# Shaping a minibinder against a GntR-type helix-turn-helix protein

The target, an Arthrobacter protein with a GntR-type helix-turn-helix domain: MLIRLTPDNASPLHEQIAGAIRQGILEGSLVDGERLPAAKALGESLGVSLHTVLHAYQDLRGQGLIELRRGRGAVVTAPETASREHATRILDEAARQLAGLGLSTETTLALFRQRLDRGKAS

The starting binder, 70 residues long: GLSPEEREALRRREAQARIYSFIDQLDRASRRLSGEALRRRLEQLLEEFAARYPHLAEEAWVTYELAGGQ

Modelled complex:
């Protein structure tokens, strides 16, 4: 697992770590059931504090992307490959259509968030 | 009173806050100590946390393991 950090960026290090792992899960390079490293070991490898790594793992757990299992540690929970690929195709098509409307990325993301929140309320 | 959904959301937020505070304690110990002293301190922190918050003991145990507690 390769993680690149930008220590003096606006993004906190724990968000960068969580983001990299999330991307690996969504792209399929980290698969369902795969164990992430112990937080102490990953922290030493990346040169970041234990708190930073544990925080990232808690963020991922809160997002439903990993589980914390006694004796197994942090374990990836990924949607089925077919479902992930289908979701990607939907999003690619939507992104193409929305690019033609002149909306800012920020506005587009806000609208999408709103639509997702409506779906959850149903 | 709060709705059942609002009470559950509050419980989840409180549980998360307790776990983040526990993580901070593990991190502080790891900055001060090493070797056997660190192992003993992490174990003590887990025992104290699990005694105070028995409903979070399973998550605390995994967090402790991830911190190098075994």
């Amino acid at each position: 697992m390769l993680i690149r950090l930008t220590p003096d960026n606006a993004s906190p290090l724990h968000e960068q770590i969580a983001g990299a792992i999330r991307q690996g899960i969504l792209e399929g390079s980290l698969v369902d059931g795969e164990r992430l490293p112990a937080a102490k070991a990953l922290g030493e490898s990346l040169g970041v504090s234990l708190h930073t790594v544990l925080h990232a793992y808690q963020d991922l757990r809160g997002q439903g992307l990993i589980e914390l299992r006694r004796g197994r540690g942090a374990v990836v929970t990924a949607p089925e490959t077919a479902s992930r690929e289908h979701a990607t195709r939907i999003l690619d098509e939507a992104a193409r259509q929305l690019a033609g409307l002149g909306l800012s990325t920020e506005t587009t993301l806000a609208l999408f968030r709103q639509r997702l929140d409506r779906g959850k309320a149903s | 009173g709060l709705s059942p959904e609002e009470r559950e959301a509050l419980r989840r937020r409180e549980a998360q806050a307790r776990i983040y505070s526990f993580i901070d304690q593990l991190d502080r110990a790891s900055r001060r100590l090493s070797g056997e002293a660190l192992r003993r301190r992490l174990e003590q922190l887990l025992e104290e946390f699990a005694a105070r918050y028995p409903h979070l003991a399973e998550e605390a145990w995994v967090t402790y393991e991830l911190a190098g507690g075994q």

The site ran from target Ala38, Ala39 and Lys40, along a helix bearing Leu50, His51, Leu54, His55, Tyr57, Gln58 and Arg61, to strand residues Leu68 and Ala74. The binder met it with its first and third helices.

All structures and binding changes here were computed, not measured. Each variant was built on the running best and replaced it only if predicted to bind better. Below, three-letter names denote target residues, while binder residues are spelled out.

## 1. Positions 62 and 66

Two third-helix swaps came together: valine 62 to isoleucine and leucine 66 to methionine. The valine lay against Leu68, Arg69, Arg70 and Gly73; the leucine touched Leu54, Tyr57, Gly73 and Ala74. The predicted interaction was neither stronger nor weaker. Both replacements kept the same partners, as suits conservative hydrophobic exchanges.

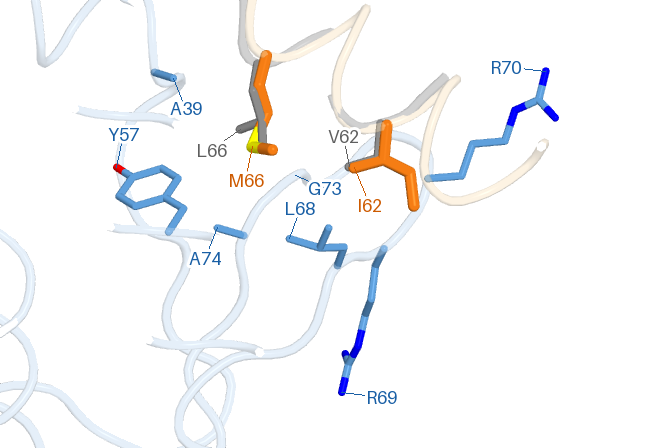
Valine 62 to isoleucine and leucine 66 to methionine near Tyr57 and Leu68, with old side chains gray, new ones orange and target residues blue. Throughout, dashed lines are the polar contacts of just the one model drawn; the text follows the consensus of the predictions, so the two can differ.

## 2. Positions 23 and 24

In the first helix, the swaps were isoleucine 23 to valine and aspartate 24 to phenylalanine. The isoleucine rested on His51 and Leu54, while the aspartate grazed His51. Predicted binding was greatly weakened. No reliable binding arrangement emerged, so contacts could not explain the loss.

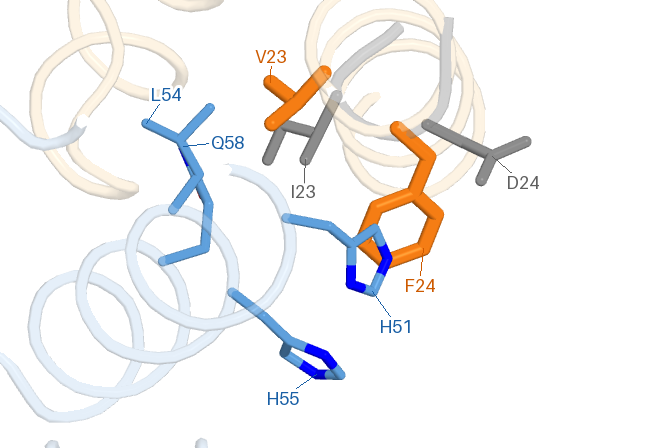
Isoleucine 23 to valine and aspartate 24 to phenylalanine, overlaid on the earlier pose near His51 and Leu54.

## 3. Positions 23 and 63

This variant changed isoleucine 23 to methionine and threonine 63 to valine, both of which touched Leu54. Modelled with the target, it appeared a stronger binder and became the running best.

Methionine kept His51 and Leu54, and valine added Gln58, although tyrosine 20 lost its hydrogen bond to Asp59. A flexible chain and the removal of a hydroxyl plausibly suited the greasy Leu54, but neither swap was tested alone.

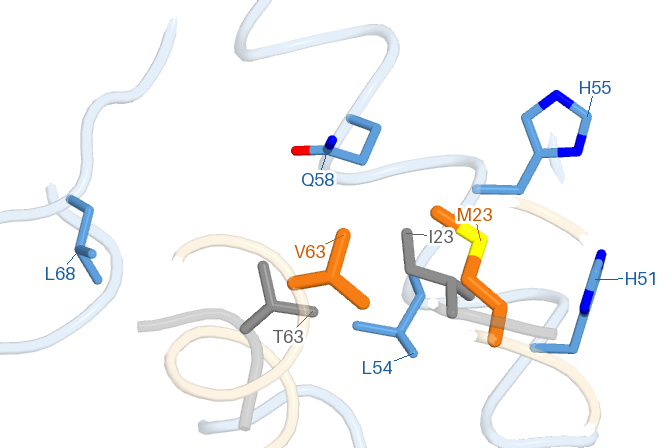
Isoleucine 23 to methionine and threonine 63 to valine beside His51, Leu54 and Gln58.

## 4. Positions 38, 63 and 68

The swaps were leucine 38 to alanine, valine 63 to tyrosine and glycine 68 to proline. The leucine, in the second helix, touched Lys40; the valine met Leu54 and Gln58; the loop glycine brushed Ala38. Together they weakened the predicted interaction. Tyrosine reached Leu68, but alanine and proline made no lasting contact, perhaps outweighing that gain.

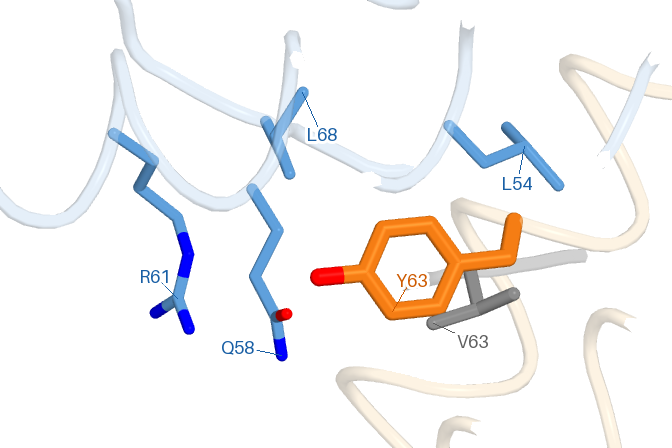
Valine 63 to tyrosine among Leu54, Gln58 and Leu68.

## 5. Positions 27 and 67

Next came aspartate 27 to glutamate and alanine 67 to phenylalanine. The aspartate touched His51 and hydrogen-bonded to Leu50's backbone. The alanine sat against Leu50 and Leu54, sharing a backbone hydrogen bond with Lys40. The prediction was for much weaker binding.

Glutamate lost steady contact, while phenylalanine touched Lys40 and Leu50 without the backbone bond. Its ring may have wedged the backbones apart.

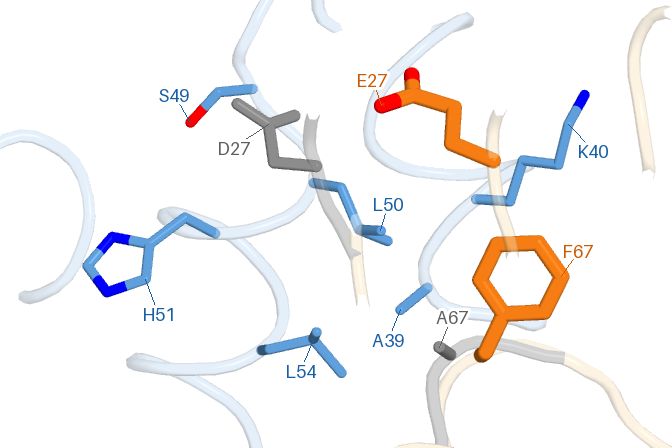
Aspartate 27 to glutamate and alanine 67 to phenylalanine near Lys40, Leu50 and His51.

## 6. Positions 24 and 59

This variant took aspartate 24 to asparagine and glutamate 59 to leucine. The aspartate hydrogen-bonded to His51; the glutamate hydrogen-bonded to Gln58 and formed a salt bridge with Arg61. The modelled complex suggested a far weaker binder.

Asparagine kept its bond. Leucine lay against Arg61 and Leu68 but could replace neither polar link, making it the likelier cause.

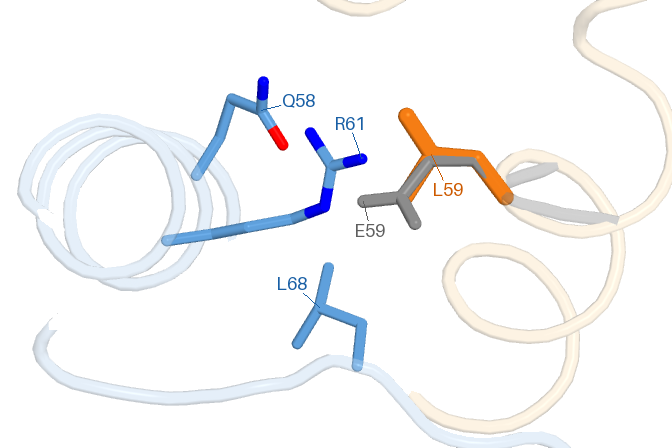
Glutamate 59 to leucine near Gln58 and Arg61, with the old binder overlaid on the new pose.

## 7. Positions 27, 31 and 62

The swaps were aspartate 27 to tyrosine, arginine 31 to glutamate and valine 62 to alanine. The aspartate held Leu50 and His51, the arginine skimmed Ser49, and the valine touched Arg61 and Leu68. The computed interaction became much weaker.

The binder shifted: tyrosine kept only His51, glutamate had no steady partner, and alanine traded Arg61 for Arg69. Losing both a hydrogen bond and hydrophobic bulk may have unseated it.

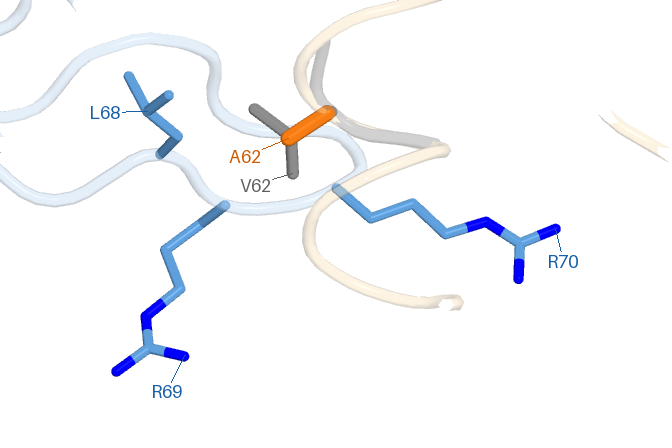
Valine 62 to alanine near Leu68 and Arg69, with the old binder overlaid on the new pose.

## 8. Positions 59 and 62

Here the changes were glutamate 59 to glutamine and valine 62 to proline. Both old residues contacted Arg61, with glutamate also bonding Gln58 and valine touching Leu68. Predicted binding fell sharply.

The binder moved, bringing proline against Leu68, Arg69 and Arg70. Neutral glutamine retained only a backbone-mediated hydrogen bond to Arg61. The missing charge and proline's tendency to disrupt helices were both plausible causes.

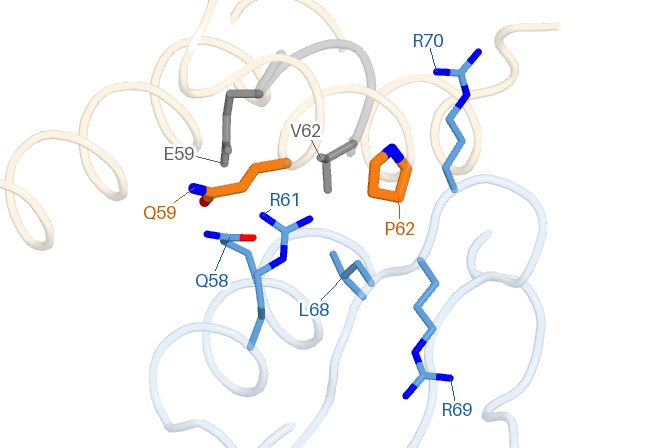
Glutamate 59 to glutamine and valine 62 to proline near Gln58, Arg61 and Leu68.

## 9. Positions 24, 63 and 67

This variant combined aspartate 24 to serine, valine 63 to histidine and alanine 67 to leucine. The aspartate bonded His51, the other two flanked Leu54, and the alanine's backbone bonded Lys40. In the model, it seemed a much weaker binder. No dependable placement was found, leaving crowding around Leu54 only a guess.

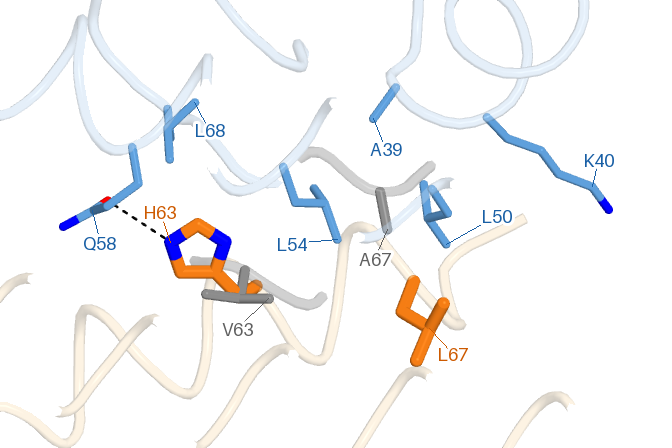
Valine 63 to histidine and alanine 67 to leucine near Lys40, Leu54 and Gln58.

## 10. Position 62

The only swap was valine 62 to isoleucine, where the valine touched Arg61 and Leu68. It strengthened the predicted interaction and was carried forward.

The partners were unchanged, so the extra carbon probably filled the space between them better. In variant 1, the same swap had different surroundings and a companion swap, either of which could have hidden a benefit.

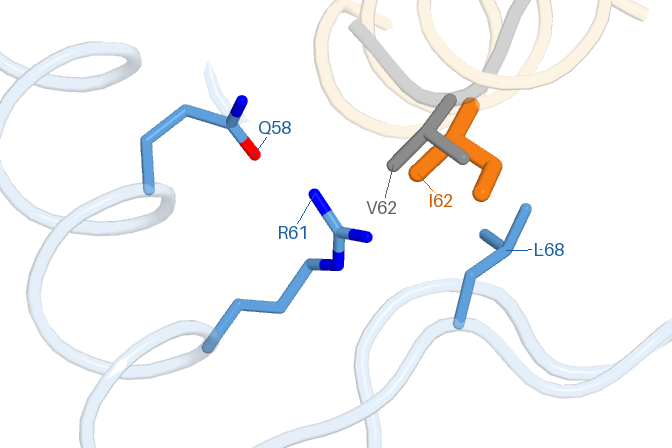
Valine 62 to isoleucine beside Arg61 and Leu68.

## 11. Positions 23, 27 and 61

The swaps were methionine 23 to phenylalanine, aspartate 27 to serine and tryptophan 61 to arginine. The methionine spanned His51, Leu54 and His55, the aspartate held Leu50 and His51, and the tryptophan covered Leu68. Binding was predicted to be greatly weakened.

Phenylalanine left both histidines for Leu54 and Gln58, serine bonded His51's backbone instead of Leu50's, and arginine merely brushed Arg70. Any of these changes could have contributed.

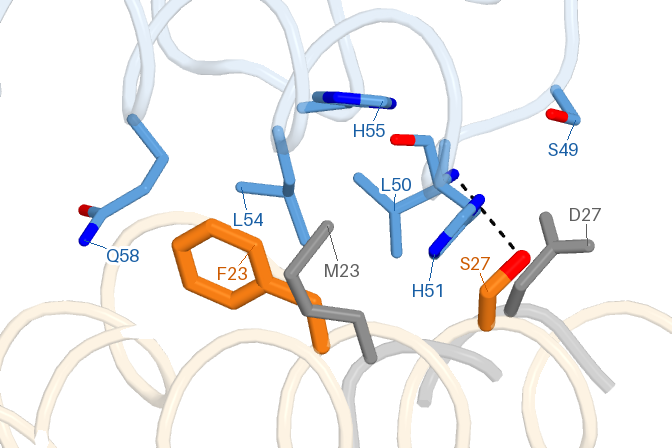
Methionine 23 to phenylalanine and aspartate 27 to serine near Leu50, His51 and Leu54.

## 12. Positions 42, 65 and 66

This variant changed leucine 42 to tryptophan, glutamate 65 to alanine and leucine 66 to methionine. Leucine 42, in the second helix, had no steady contact. The glutamate touched Leu68, and leucine 66 met Tyr57 and Ala74, its backbone bonded to Ala39. The modelled variant looked a stronger binder and became the running best.

Tryptophan reached Lys40 and Leu50, alanine kept Leu68 without placing a charge against it, and methionine added Gln58 and Arg61. Broader packing probably helped, though the credit could not be divided.

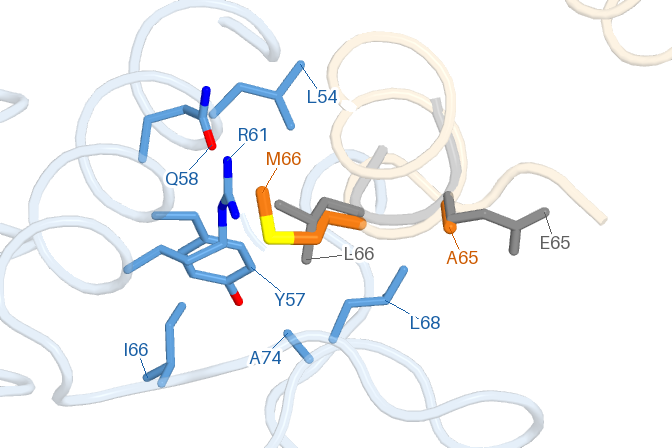
Glutamate 65 to alanine and leucine 66 to methionine near Tyr57, Gln58, Arg61 and Leu68.

## 13. Position 24

The swap was aspartate 24 to glutamine, at a residue that now only grazed His51. It left the predicted interaction about as strong as before. Glutamine stayed just as peripheral, and tyrosine 20 lost its hydrogen bond to His55 at no evident cost.

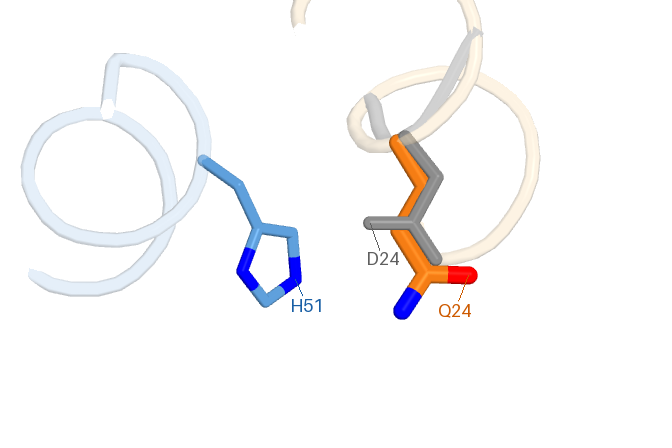
Aspartate 24 to glutamine beside His51.

## 14. Positions 38, 59 and 61

The swaps were leucine 38 to tryptophan, glutamate 59 to tryptophan and tryptophan 61 to valine. The old residues engaged Lys40, the Gln58 and Arg61 pair, and Leu68, respectively. The prediction was for weaker binding.

Position 38 kept Lys40, but position 59 lost its polar links and valine fell short of Leu68. Those two losses were the likely reasons.

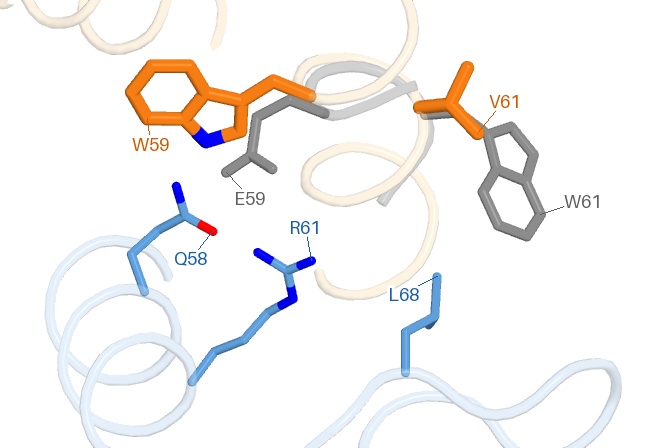
Glutamate 59 to tryptophan and tryptophan 61 to valine near Gln58, Arg61 and Leu68.

## 15. Positions 24 and 30

This variant paired aspartate 24 to glycine with serine 30 to aspartate. The old residues lightly touched His51, and Lys40 and Leu50, respectively. In the modelled complex, it seemed no different as a binder.

Glycine remained marginal. The new aspartate formed a salt bridge with Lys40 but also approached Glu44, so repulsion may have cancelled the attraction.

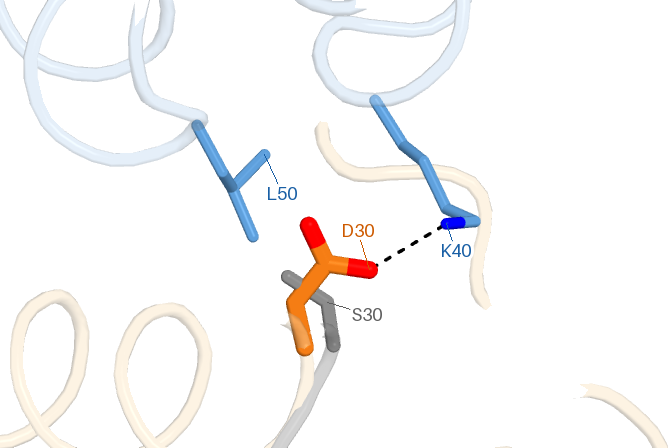
Serine 30 to aspartate beside Lys40 and Leu50.

## 16. Position 67

The single swap was alanine 67 to valine, where the alanine touched Leu54 and bonded Lys40 through its backbone. It made the predicted interaction far weaker.

Valine touched Leu50 and Leu54, but the backbone bond vanished and methionine 66 lost Arg61 and Ala74. Even two extra methyl groups apparently kept the helix end from seating closely.

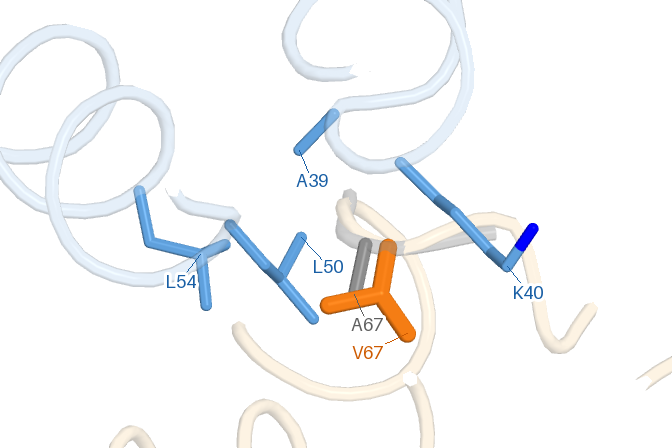
Alanine 67 to valine near Lys40, Leu50 and Leu54.

## 17. Positions 30 and 67

The swaps were serine 30 to glutamine and alanine 67 to lysine. The serine skimmed Lys40 and Leu50, and the alanine held Lys40 and Leu54. Computed binding dropped steeply. No trustworthy complex emerged, but a long, charged chain would plausibly fit badly where valine had seemed too large.

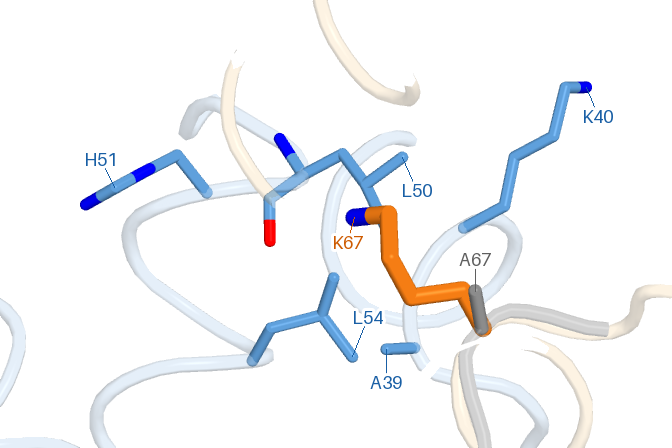
Alanine 67 to lysine, overlaid on the earlier pose near Lys40, Leu50 and Leu54.

## 18. Position 20

The swap was tyrosine 20 to phenylalanine, where the tyrosine lay against His55 and hydrogen-bonded to it. The modelled variant seemed to bind about equally well. The ring contact survived, suggesting that the hydroxyl added little.

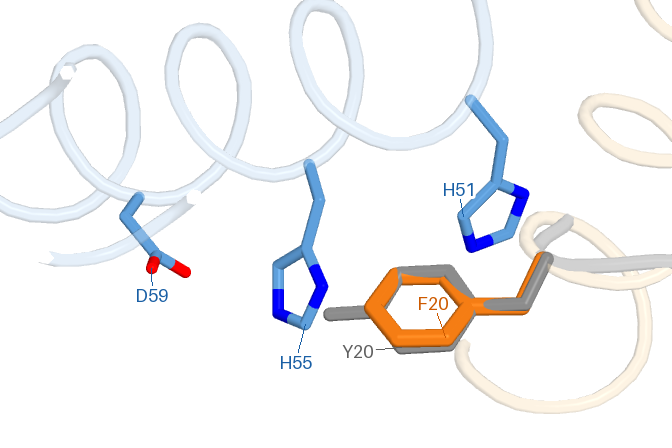
Tyrosine 20 to phenylalanine beside His55.

## What the target wants

The best design was variant 12, which also carried the swaps of variants 3 and 10. It was predicted to bind far better than the start, through a confidently modelled interface.

Its sequence: GLSPEEREALRRREAQARIYSFMDQLDRASRRLSGEALRRRWEQLLEEFAARYPHLAEEAWIVYAMAGGQ

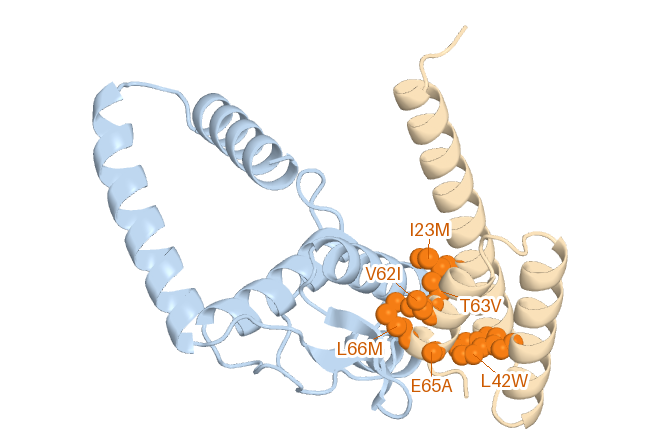
The final complex, with the target pale blue, the binder pale orange and side chains differing from the start as orange spheres.

The predictions favored fitted hydrophobic side chains: methionine 23 and valine 63 around Leu54, isoleucine 62 against Arg61 and Leu68, tryptophan 61 and alanine 65 on Leu68, methionine 66 by Tyr57, and tryptophan 42 on Lys40 and Leu50. Among these, only isoleucine 62 was shown to help on its own.

They also favored keeping glutamate 59 for Gln58 and Arg61, and aspartate 27 beside Leu50 and His51, though both were replaced only alongside other swaps. Position 67 called for a small alanine, apparently letting the backbone at 66 and 67 bond to Ala39 and Lys40. Position 20 accepted tyrosine or phenylalanine, and position 24 tolerated glutamine or glycine.

The changes to avoid, by these predictions, were added bulk at 67 above all and, less certainly, loss of the negative charge at 59, rings at 23 or 63, and alanine or proline at 62.